Q: The target is an OsmC family peroxiredoxin from the Asgard group.

Target sequence: MIIPVEMFISYSSQIQTLFHVTVQWKFLVLIMAEEDRYYNATVVWDYNGGSAVLVEDKKPIEASRPSAFKSQPNLHNPEELFVASAALCFMNSFAVFTKKMHIEFESFDVEATGRLEKVGRSFEITKIDMKSTVVISDENLRKKIERALELGDKYCFVANSMKCPREHEHEIVVE

Starting minibinder: PSQEEMERLLSEAGRLLREAEKIMAEIMRRLAKLMSGEGDPDENRAMIRMGLAEIGDLLAEAESLLEKLGRMMREAQ

Co-folded model of the target and the binder:
């Protein structure tokens, strides 16, 4: 079999592109790792009768202390914040991909449920179930929205840092 | 190995590389915004990190396709 000259030229061109973009990519990954490696939060025992999570220049997240201690009741707890962080990351990742695809959605809500179970001699959140509802203006957007949901799940760094799997169920509603 | 299959692999690898180049251009625009202080710096950093992860996956897949294509081209000679 004779391979067309055009195929060899295109193959060689693509090999060169792969090499150059890989070098650029490695360099940028290194730069971003040096700049963006750290996220900081301070937790304080005393804040308005409970505890709080403080992040520089942001509104506090008020939390209840454990039930054995005097505390303002019915504020946030670590389990809720863990589950919420996964859901928020998924929503933000989804939104980024819709922007990259040049599509819009009318609304997006994620209901997340973490299951706390005994694992060995201890307890863990063993899975997070996420139920998403996306409202769109046109049925023609459905396939792109489905892809954005898939990509949003794949590139959700916070959820991907968790030991437990995430299980997704999506509903797409027109209007 | 068929010429049709080799052409398919070549076309798909090209598509992946063009997409990686497009994302790289967007990353460079976001970096410029970070340097100038334009927009939300946390959002810009997040979009850059997501773009770099995407490029990493695209490059890995393109490399796999081009390695397979290279083997097929050598076998066809």
């Amino acid at each position: 079999m004779i391979i067309p000259v055009e195929m060899f030229i295109s193959y060689s061109s693509q090999i060169q592109t792969l090499f150059h973009v890989t070098v650029q990519w490695k360099f940028l990954v290194l730069i971003m790792a040096e700049e963006d490696r750290y996220y900081n939060a301070t937790v304080v025992w005393d804040y308005n009768g409970g505890s709080a999570v403080l992040v520089e220049d942001k509104k506090p997240i008020e939390a209840s202390r454990p039930s054995a201690f005097k505390s303002q009741p019915n504020l946030h707890n670590p389990e809720e914040l863990f589950v919420a962080s996964a859901a928020l990351c998924f929503m933000n990742s989804f939104a980024v991909f819709t922007k990259k695809m040049h599509i819009e959605f009318e609304s997006f809500d994620v209901e997340a449920t973490g299951r706390l179970e005994k694992v060995g001699r201890s307890f863990e959140i063993t899975k997070i179930d996420m139920k998403s509802t996306v409202v769109i203006s046109d049925e023609n957007l459905r396939k792109k929205i489905e892809r954005a949901l898939e990509l949003g799940d794949k590139y959700c760094f916070v959820a991907n840092s968790m030991k437990c799997p995430r299980e997704h169920e999506h509903e797409i509603v027109v209007e | 190995p068929s010429q049709e299959e080799m052409e398919r692999l070549l076309s798909e690898a090209g598509r992946l590389l063009r997409e990686a180049e497009k994302i790289m251009a967007e990353i460079m625009r976001r970096l410029a915004k970070l340097m100038s202080g334009e927009g939300d710096p946390d959002e810009n950093r997040a979009m850059i990190r997501m773009g770099l992860a995407e490029i990493g996956d695209l490059l890995a897949e393109a490399e796999s396709l081009l390695e397979k294509l290279g083997r097929m081209m050598r076998e066809a000679q």

All structures and outcomes here come from prediction, not measurement.

What does Leu69→Phe do in the binder's second helix?

A: Leu69 rests against target Tyr11. Predicted affinity holds steady, so the parent sequence, meaning the best design so far, stays. The ring also reaches target Met7, but contacts elsewhere are lost, which may offset that.

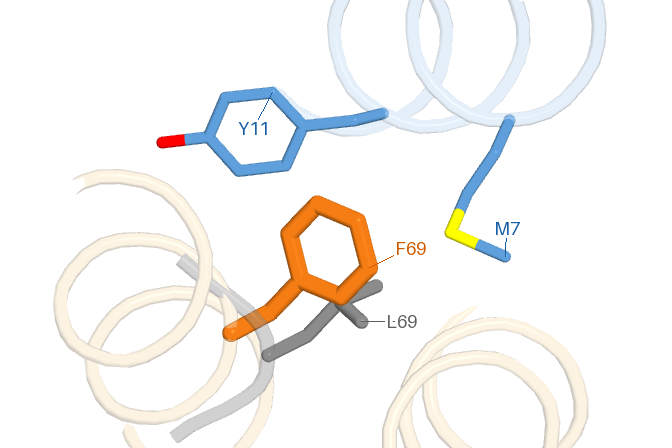
Leu69→Phe, with the old side chain gray, the new one orange, and target Met7 and Tyr11 blue. These views use one predicted model apiece and draw its polar contacts as dashes; the text counts only contacts that most of the models share.

Q: And Glu7→Phe, in the first helix?

A: Glu7 lies against target Met7. The mutant ranks about level and is set aside. Phenylalanine adds target Pro4, to no apparent benefit.

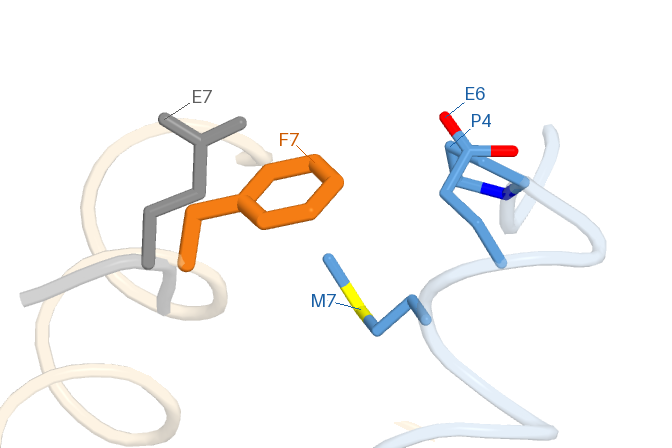
Glu7→Phe beside target Pro4, Glu6 and Met7.

Q: What about Leu10→Phe?

A: Leu10, a turn further along, touches target Met7, Ser10, Tyr11 and Gln14. The calculation has no preference, and leucine stays. The ring keeps Ser10 and Gln14 while losing the other two, suggesting that this position is tolerant.

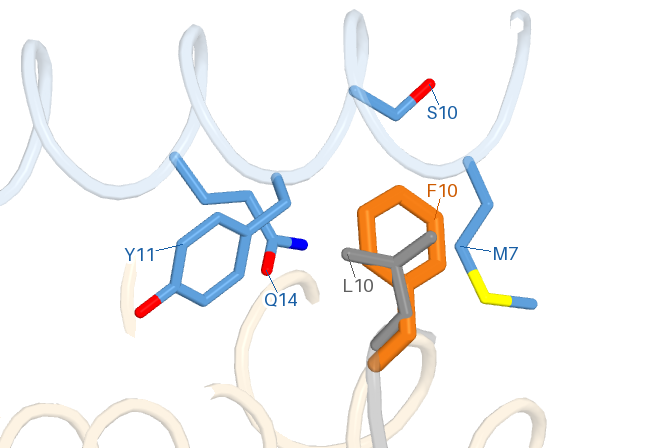
Leu10→Phe among target Met7, Ser10, Tyr11 and Gln14.

Q: How does Glu7→Leu fare?

A: This removes the charge beside target Met7. Predicted affinity is essentially unchanged, and the parent sequence stands. Leucine meets the same methionine, so the charge here seems to matter little.

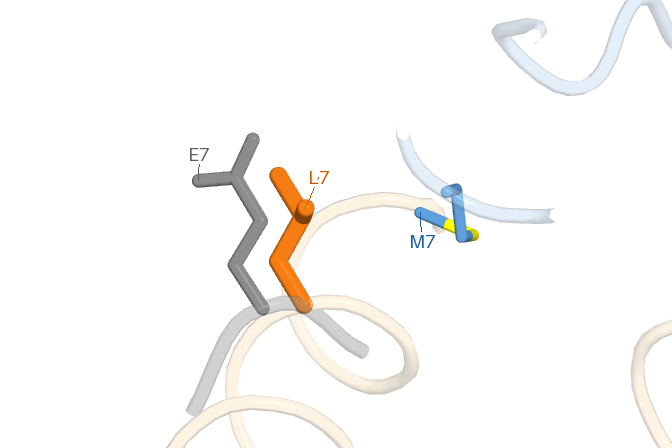
Glu7→Leu next to target Met7.

Q: What happens with Met50→His?

A: Met50, in the second helix, contacts target Ser93 and Val96. Predicted affinity rises, and this becomes the parent sequence. Histidine keeps Val96, nestles against target Phe97, Tyr155 and Phe157, and hydrogen-bonds to Ser93 and the Tyr155 backbone. A flat ring with polar nitrogens probably suits a site offering both aromatic neighbours and hydrogen-bond partners.

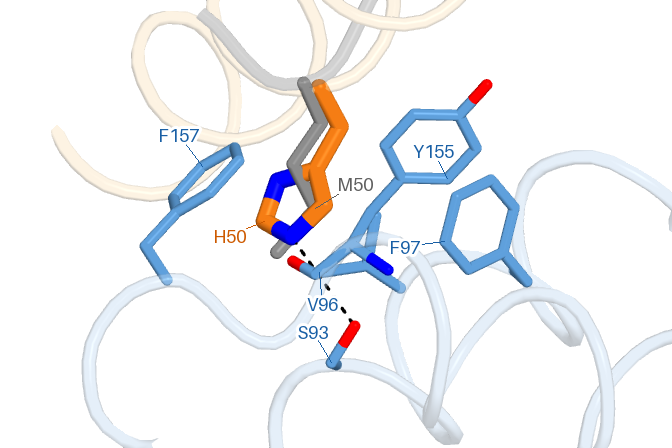
Met50→His among target Ser93, Val96, Phe97, Tyr155 and Phe157.

Q: And Leu52→Pro, in the same helix?

A: Leu52 sits against target Leu28, Val29 and Met32, with a backbone hydrogen bond to Trp25. The mutant is expected to be a far weaker binder and is dropped. No reliable bound arrangement emerges. Proline lacks the backbone hydrogen that a helix uses, so it probably distorts this stretch while also removing hydrophobic bulk.

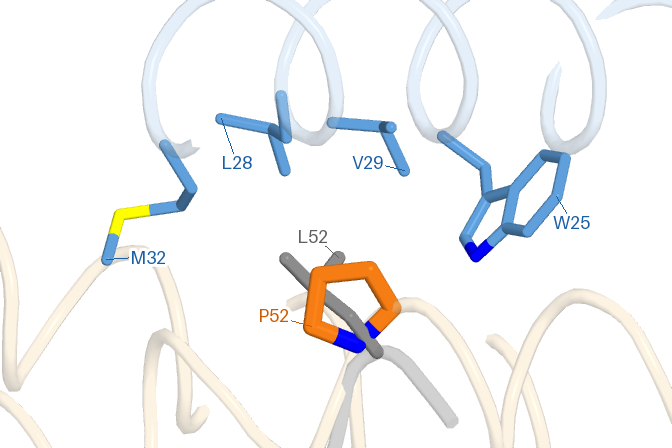
Leu52→Pro overlaid on the parent's pose, near target Trp25, Leu28, Val29 and Met32.

Q: What if Ala46→Glu, Asp57→Glu and Leu66→Val come together?

A: Along the second helix, Ala46 grazes target Val96, Asp57 hydrogen-bonds to target Tyr155, and Leu66 contacts target Tyr11, Gln14, Ile15 and Leu18. The ranking hardly moves, and none is kept. Glu46 now leans on Val96, Glu57 touches target Lys154 and Tyr155 without the hydrogen bond, and Val66 retains only Tyr11 and Leu18. Binder His50 also loses its hydrogen bonds. The contacts don't explain why these losses cost so little.

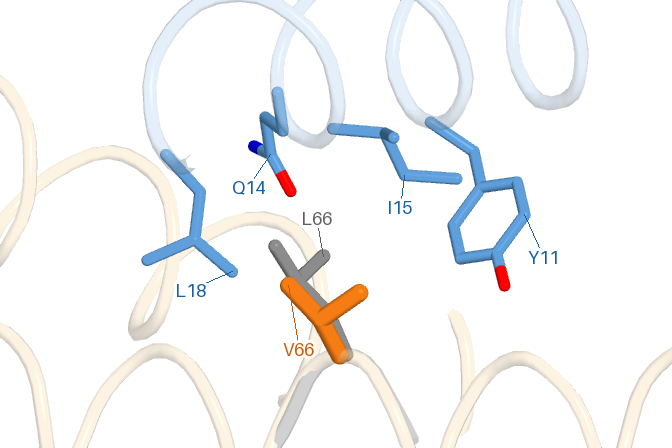
Leu66→Val beside target Tyr11, Gln14, Ile15 and Leu18.

Q: What does Glu54→Gln do?

A: Glu54, a turn from His50, touches target Phe97 and Tyr155 and forms a salt bridge with Lys100. The calculation favors the change, which joins the parent sequence. Gln54 has no persistent partner in this model, while binder Arg45 and Arg49 gain contact with target Met32. A neutral amide may be easier to accommodate near aromatic rings, though the contacts give no clear explanation.

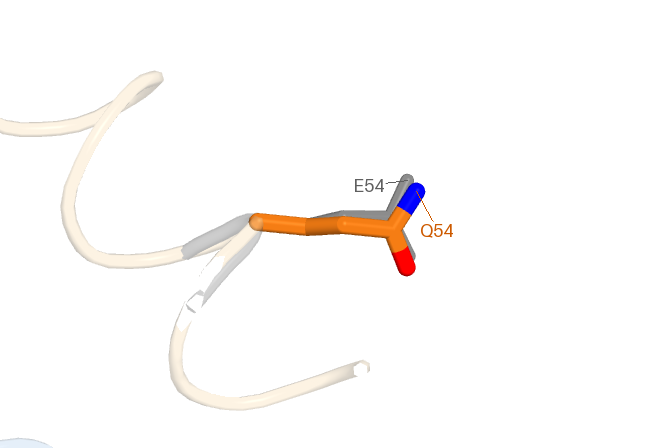
Glu54→Gln, with the old binder overlaid on the new pose and no target residue close enough to draw.

Q: And Glu21→Ile, in the first helix?

A: Glu21 lies against target Thr17. Predicted affinity falls, so glutamate remains. Isoleucine shifts to target Val21, and binder Arg45 and Arg49 lose some of their contact with target Met32. A flexible polar side chain may fit here better than a branched hydrophobic one.

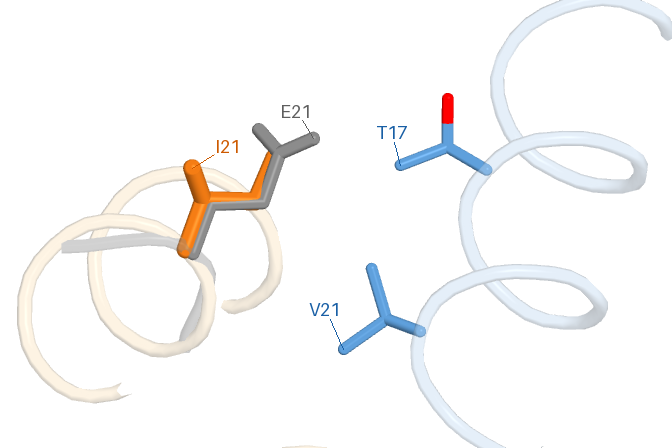
Glu21→Ile near target Thr17 and Val21, with the old binder overlaid on the new pose.

Q: How about Gln3→Met?

A: Gln3, at the start of the first helix, meets target Met1 and Pro4. The mutant ranks alongside the parent sequence and is not adopted. Methionine adds target Met7, but extra packing at this end again seems to count for little.

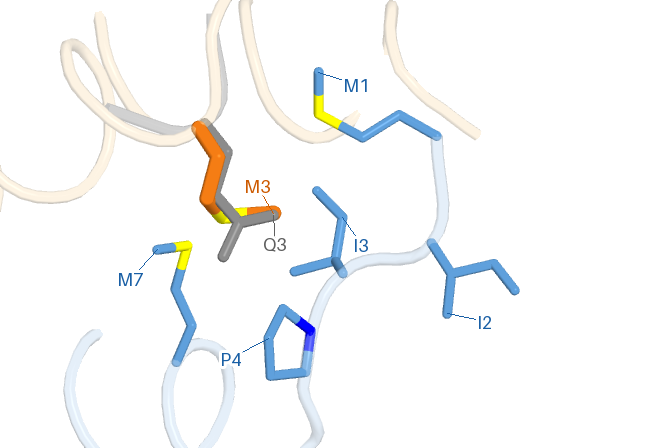
Gln3→Met near target Met1, Pro4 and Met7, with the old binder overlaid on the new pose.

Q: What comes of Met24→Leu, Ile55→Trp and Leu59→Asn?

A: All three original residues touch target Trp25. Met24, from the first helix, also meets target Gln24 and Leu28, while Leu59, from the second, meets target Leu18, Val21 and Thr22. The combination ranks far lower and is discarded. Its placement on the target is uncertain. Tryptophan may crowd the site, and asparagine may bury a polar group unfavorably, but no single change can be blamed.

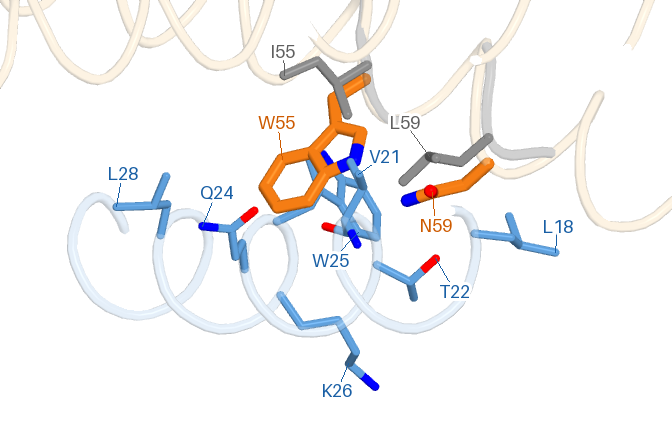
Leu59→Asn and Ile55→Trp overlaid on the parent's pose, near target Leu18, Val21, Thr22 and Trp25.

Q: And Leu59→Ile alone?

A: Leu59 faces that patch of target Leu18, Val21, Thr22 and Trp25. Predicted affinity stays about the same, and leucine is retained. Isoleucine reaches the same partners, suggesting that either hydrophobic shape fits.

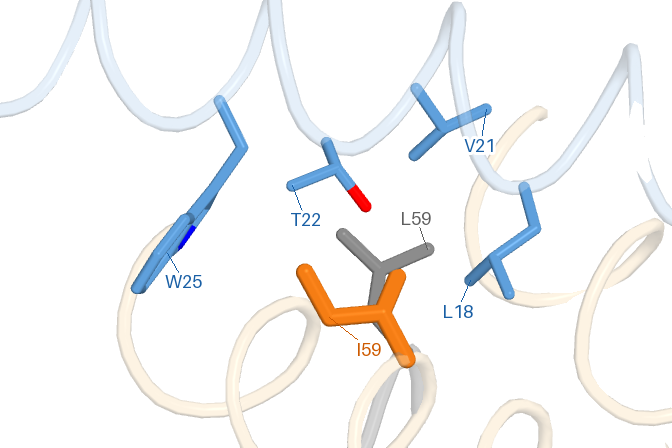
Leu59→Ile against target Leu18, Val21, Thr22 and Trp25.

Q: What about Leu10→Asn, Glu21→Gln and Arg49→Met?

A: Leu10 contacts target Met7, Ser10, Tyr11 and Gln14, Glu21 touches target Thr17, and Arg49 hydrogen-bonds to the backbone of target Met32. The result is roughly a tie, leaving the parent sequence in place. Asn10 trades packing for hydrogen bonds to Ser10 and Gln14, and Gln21 keeps Thr17. Met49 loses the hydrogen bond but lies against target Met32 and Phe157. Gains and losses may cancel.

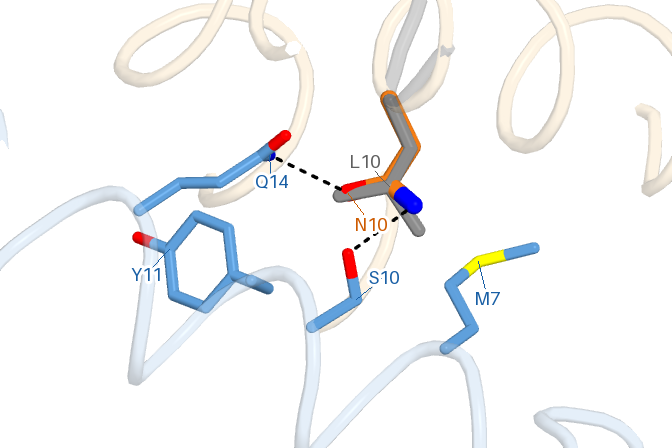
Leu10→Asn near target Met7, Ser10, Tyr11 and Gln14, with the old binder overlaid on the new pose.

Q: How do Leu17→Val, Arg49→Val and Gly56→Leu fare?

A: Leu17, in the first helix, contacts target Gln14, Thr17 and Leu18. In the second, Arg49 meets target Met32 and Gly56 just brushes target Trp25. Predicted affinity falls sharply, and the changes are dropped. The model cannot place this mutant with confidence. Leucine may not fit where glycine sat, and valine is a poorer helix former than the residues it replaces, but these effects cannot be separated.

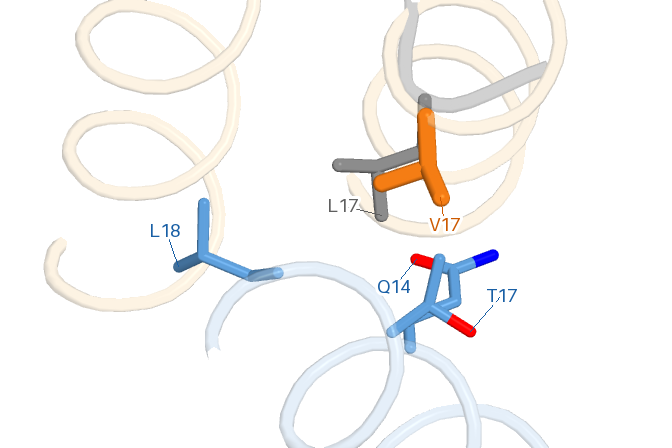
Leu17→Val overlaid on the parent's pose, near target Gln14, Thr17 and Leu18.

Q: And Leu10→Asn with Ile27→Ala and Arg30→Tyr?

A: All are in the first helix. Leu10 touches target Met7, Ser10, Tyr11 and Gln14, Ile27 skims target Leu28, and Arg30 has no regular partner. This mutant is expected to be a stronger binder and becomes the parent sequence. Asn10 again hydrogen-bonds to Ser10 and Gln14, while Ala27 and Tyr30 only graze target Leu28 and Lys99, respectively. Nearby, binder Glu26 gains a salt bridge to target Lys100, and binder Leu31 reaches Leu28. Since Asn10 also appears in a tied mutant, the other changes may help this helix settle, but none is tested alone.

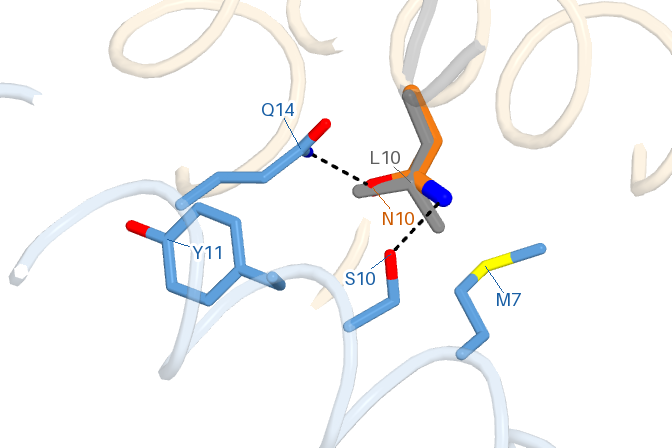
Leu10→Asn among target Met7, Ser10, Tyr11 and Gln14, with the old binder superimposed on the new pose.

Q: What does Glu26→Lys do?

A: Glu26 makes that salt bridge to target Lys100. The calculation strongly disfavors the change, so glutamate stays. Lys26 hydrogen-bonds to the Lys100 backbone, but the bridge is gone, as is binder Met47's backbone hydrogen bond to that lysine. Replacing attraction with neighbouring positive charges is the likely cost.

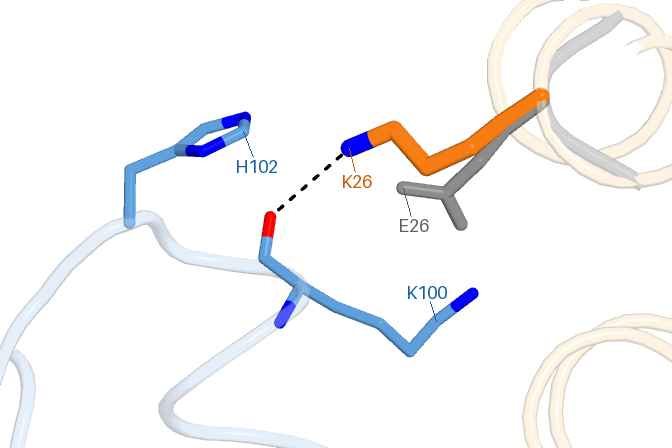
Glu26→Lys beside target Lys100 and His102.

Q: Which design ranks highest overall?

A: The one carrying Leu10→Asn, Ile27→Ala, Arg30→Tyr, Met50→His and Glu54→Gln. It ranks far above the start, and its interface is predicted with confidence.

Final sequence: PSQEEMERLNSEAGRLLREAEKIMAEAMRYLAKLMSGEGDPDENRAMIRHGLAQIGDLLAEAESLLEKLGRMMREAQ

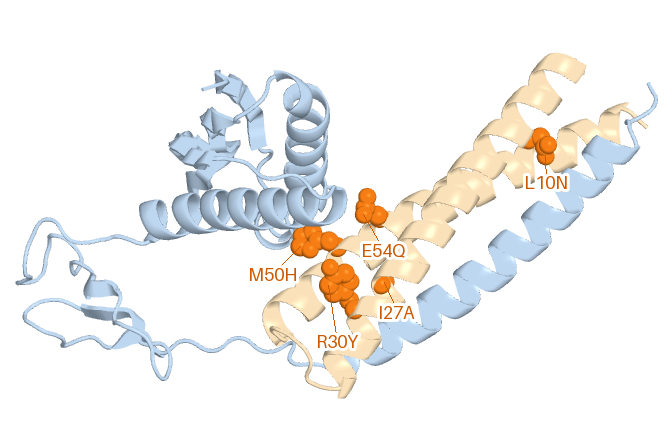
The final complex, with the target pale blue, the binder pale orange, and side chains that differ from the start as orange spheres.

Q: What does this target want from a binder?

A: The predictions favor a hydrophobic face along the target helix from Tyr11 to Met32, supplied by binder Leu17, Met24, Leu52, Ile55, Leu59 and Leu66, with isoleucine also acceptable at 59. Near target Phe97 and Tyr155, they favor a hydrogen-bonding ring, histidine, at binder position 50, and neutral glutamine at 54, which touches both aromatics in the final model. They also prefer a negative charge at binder position 26, opposite target Lys100, and apparently a polar side chain at 21. Asn10, Ala27 and Tyr30 are supported only as a set.

The calculations argue against proline at binder position 52, lysine at 26 and isoleucine at 21. Combinations that add bulk at 55 or 56, beside target Trp25, also rank poorly, though their accompanying changes may be responsible. Extra hydrophobic contact from positions 3, 7 or 69 brings no predicted gain.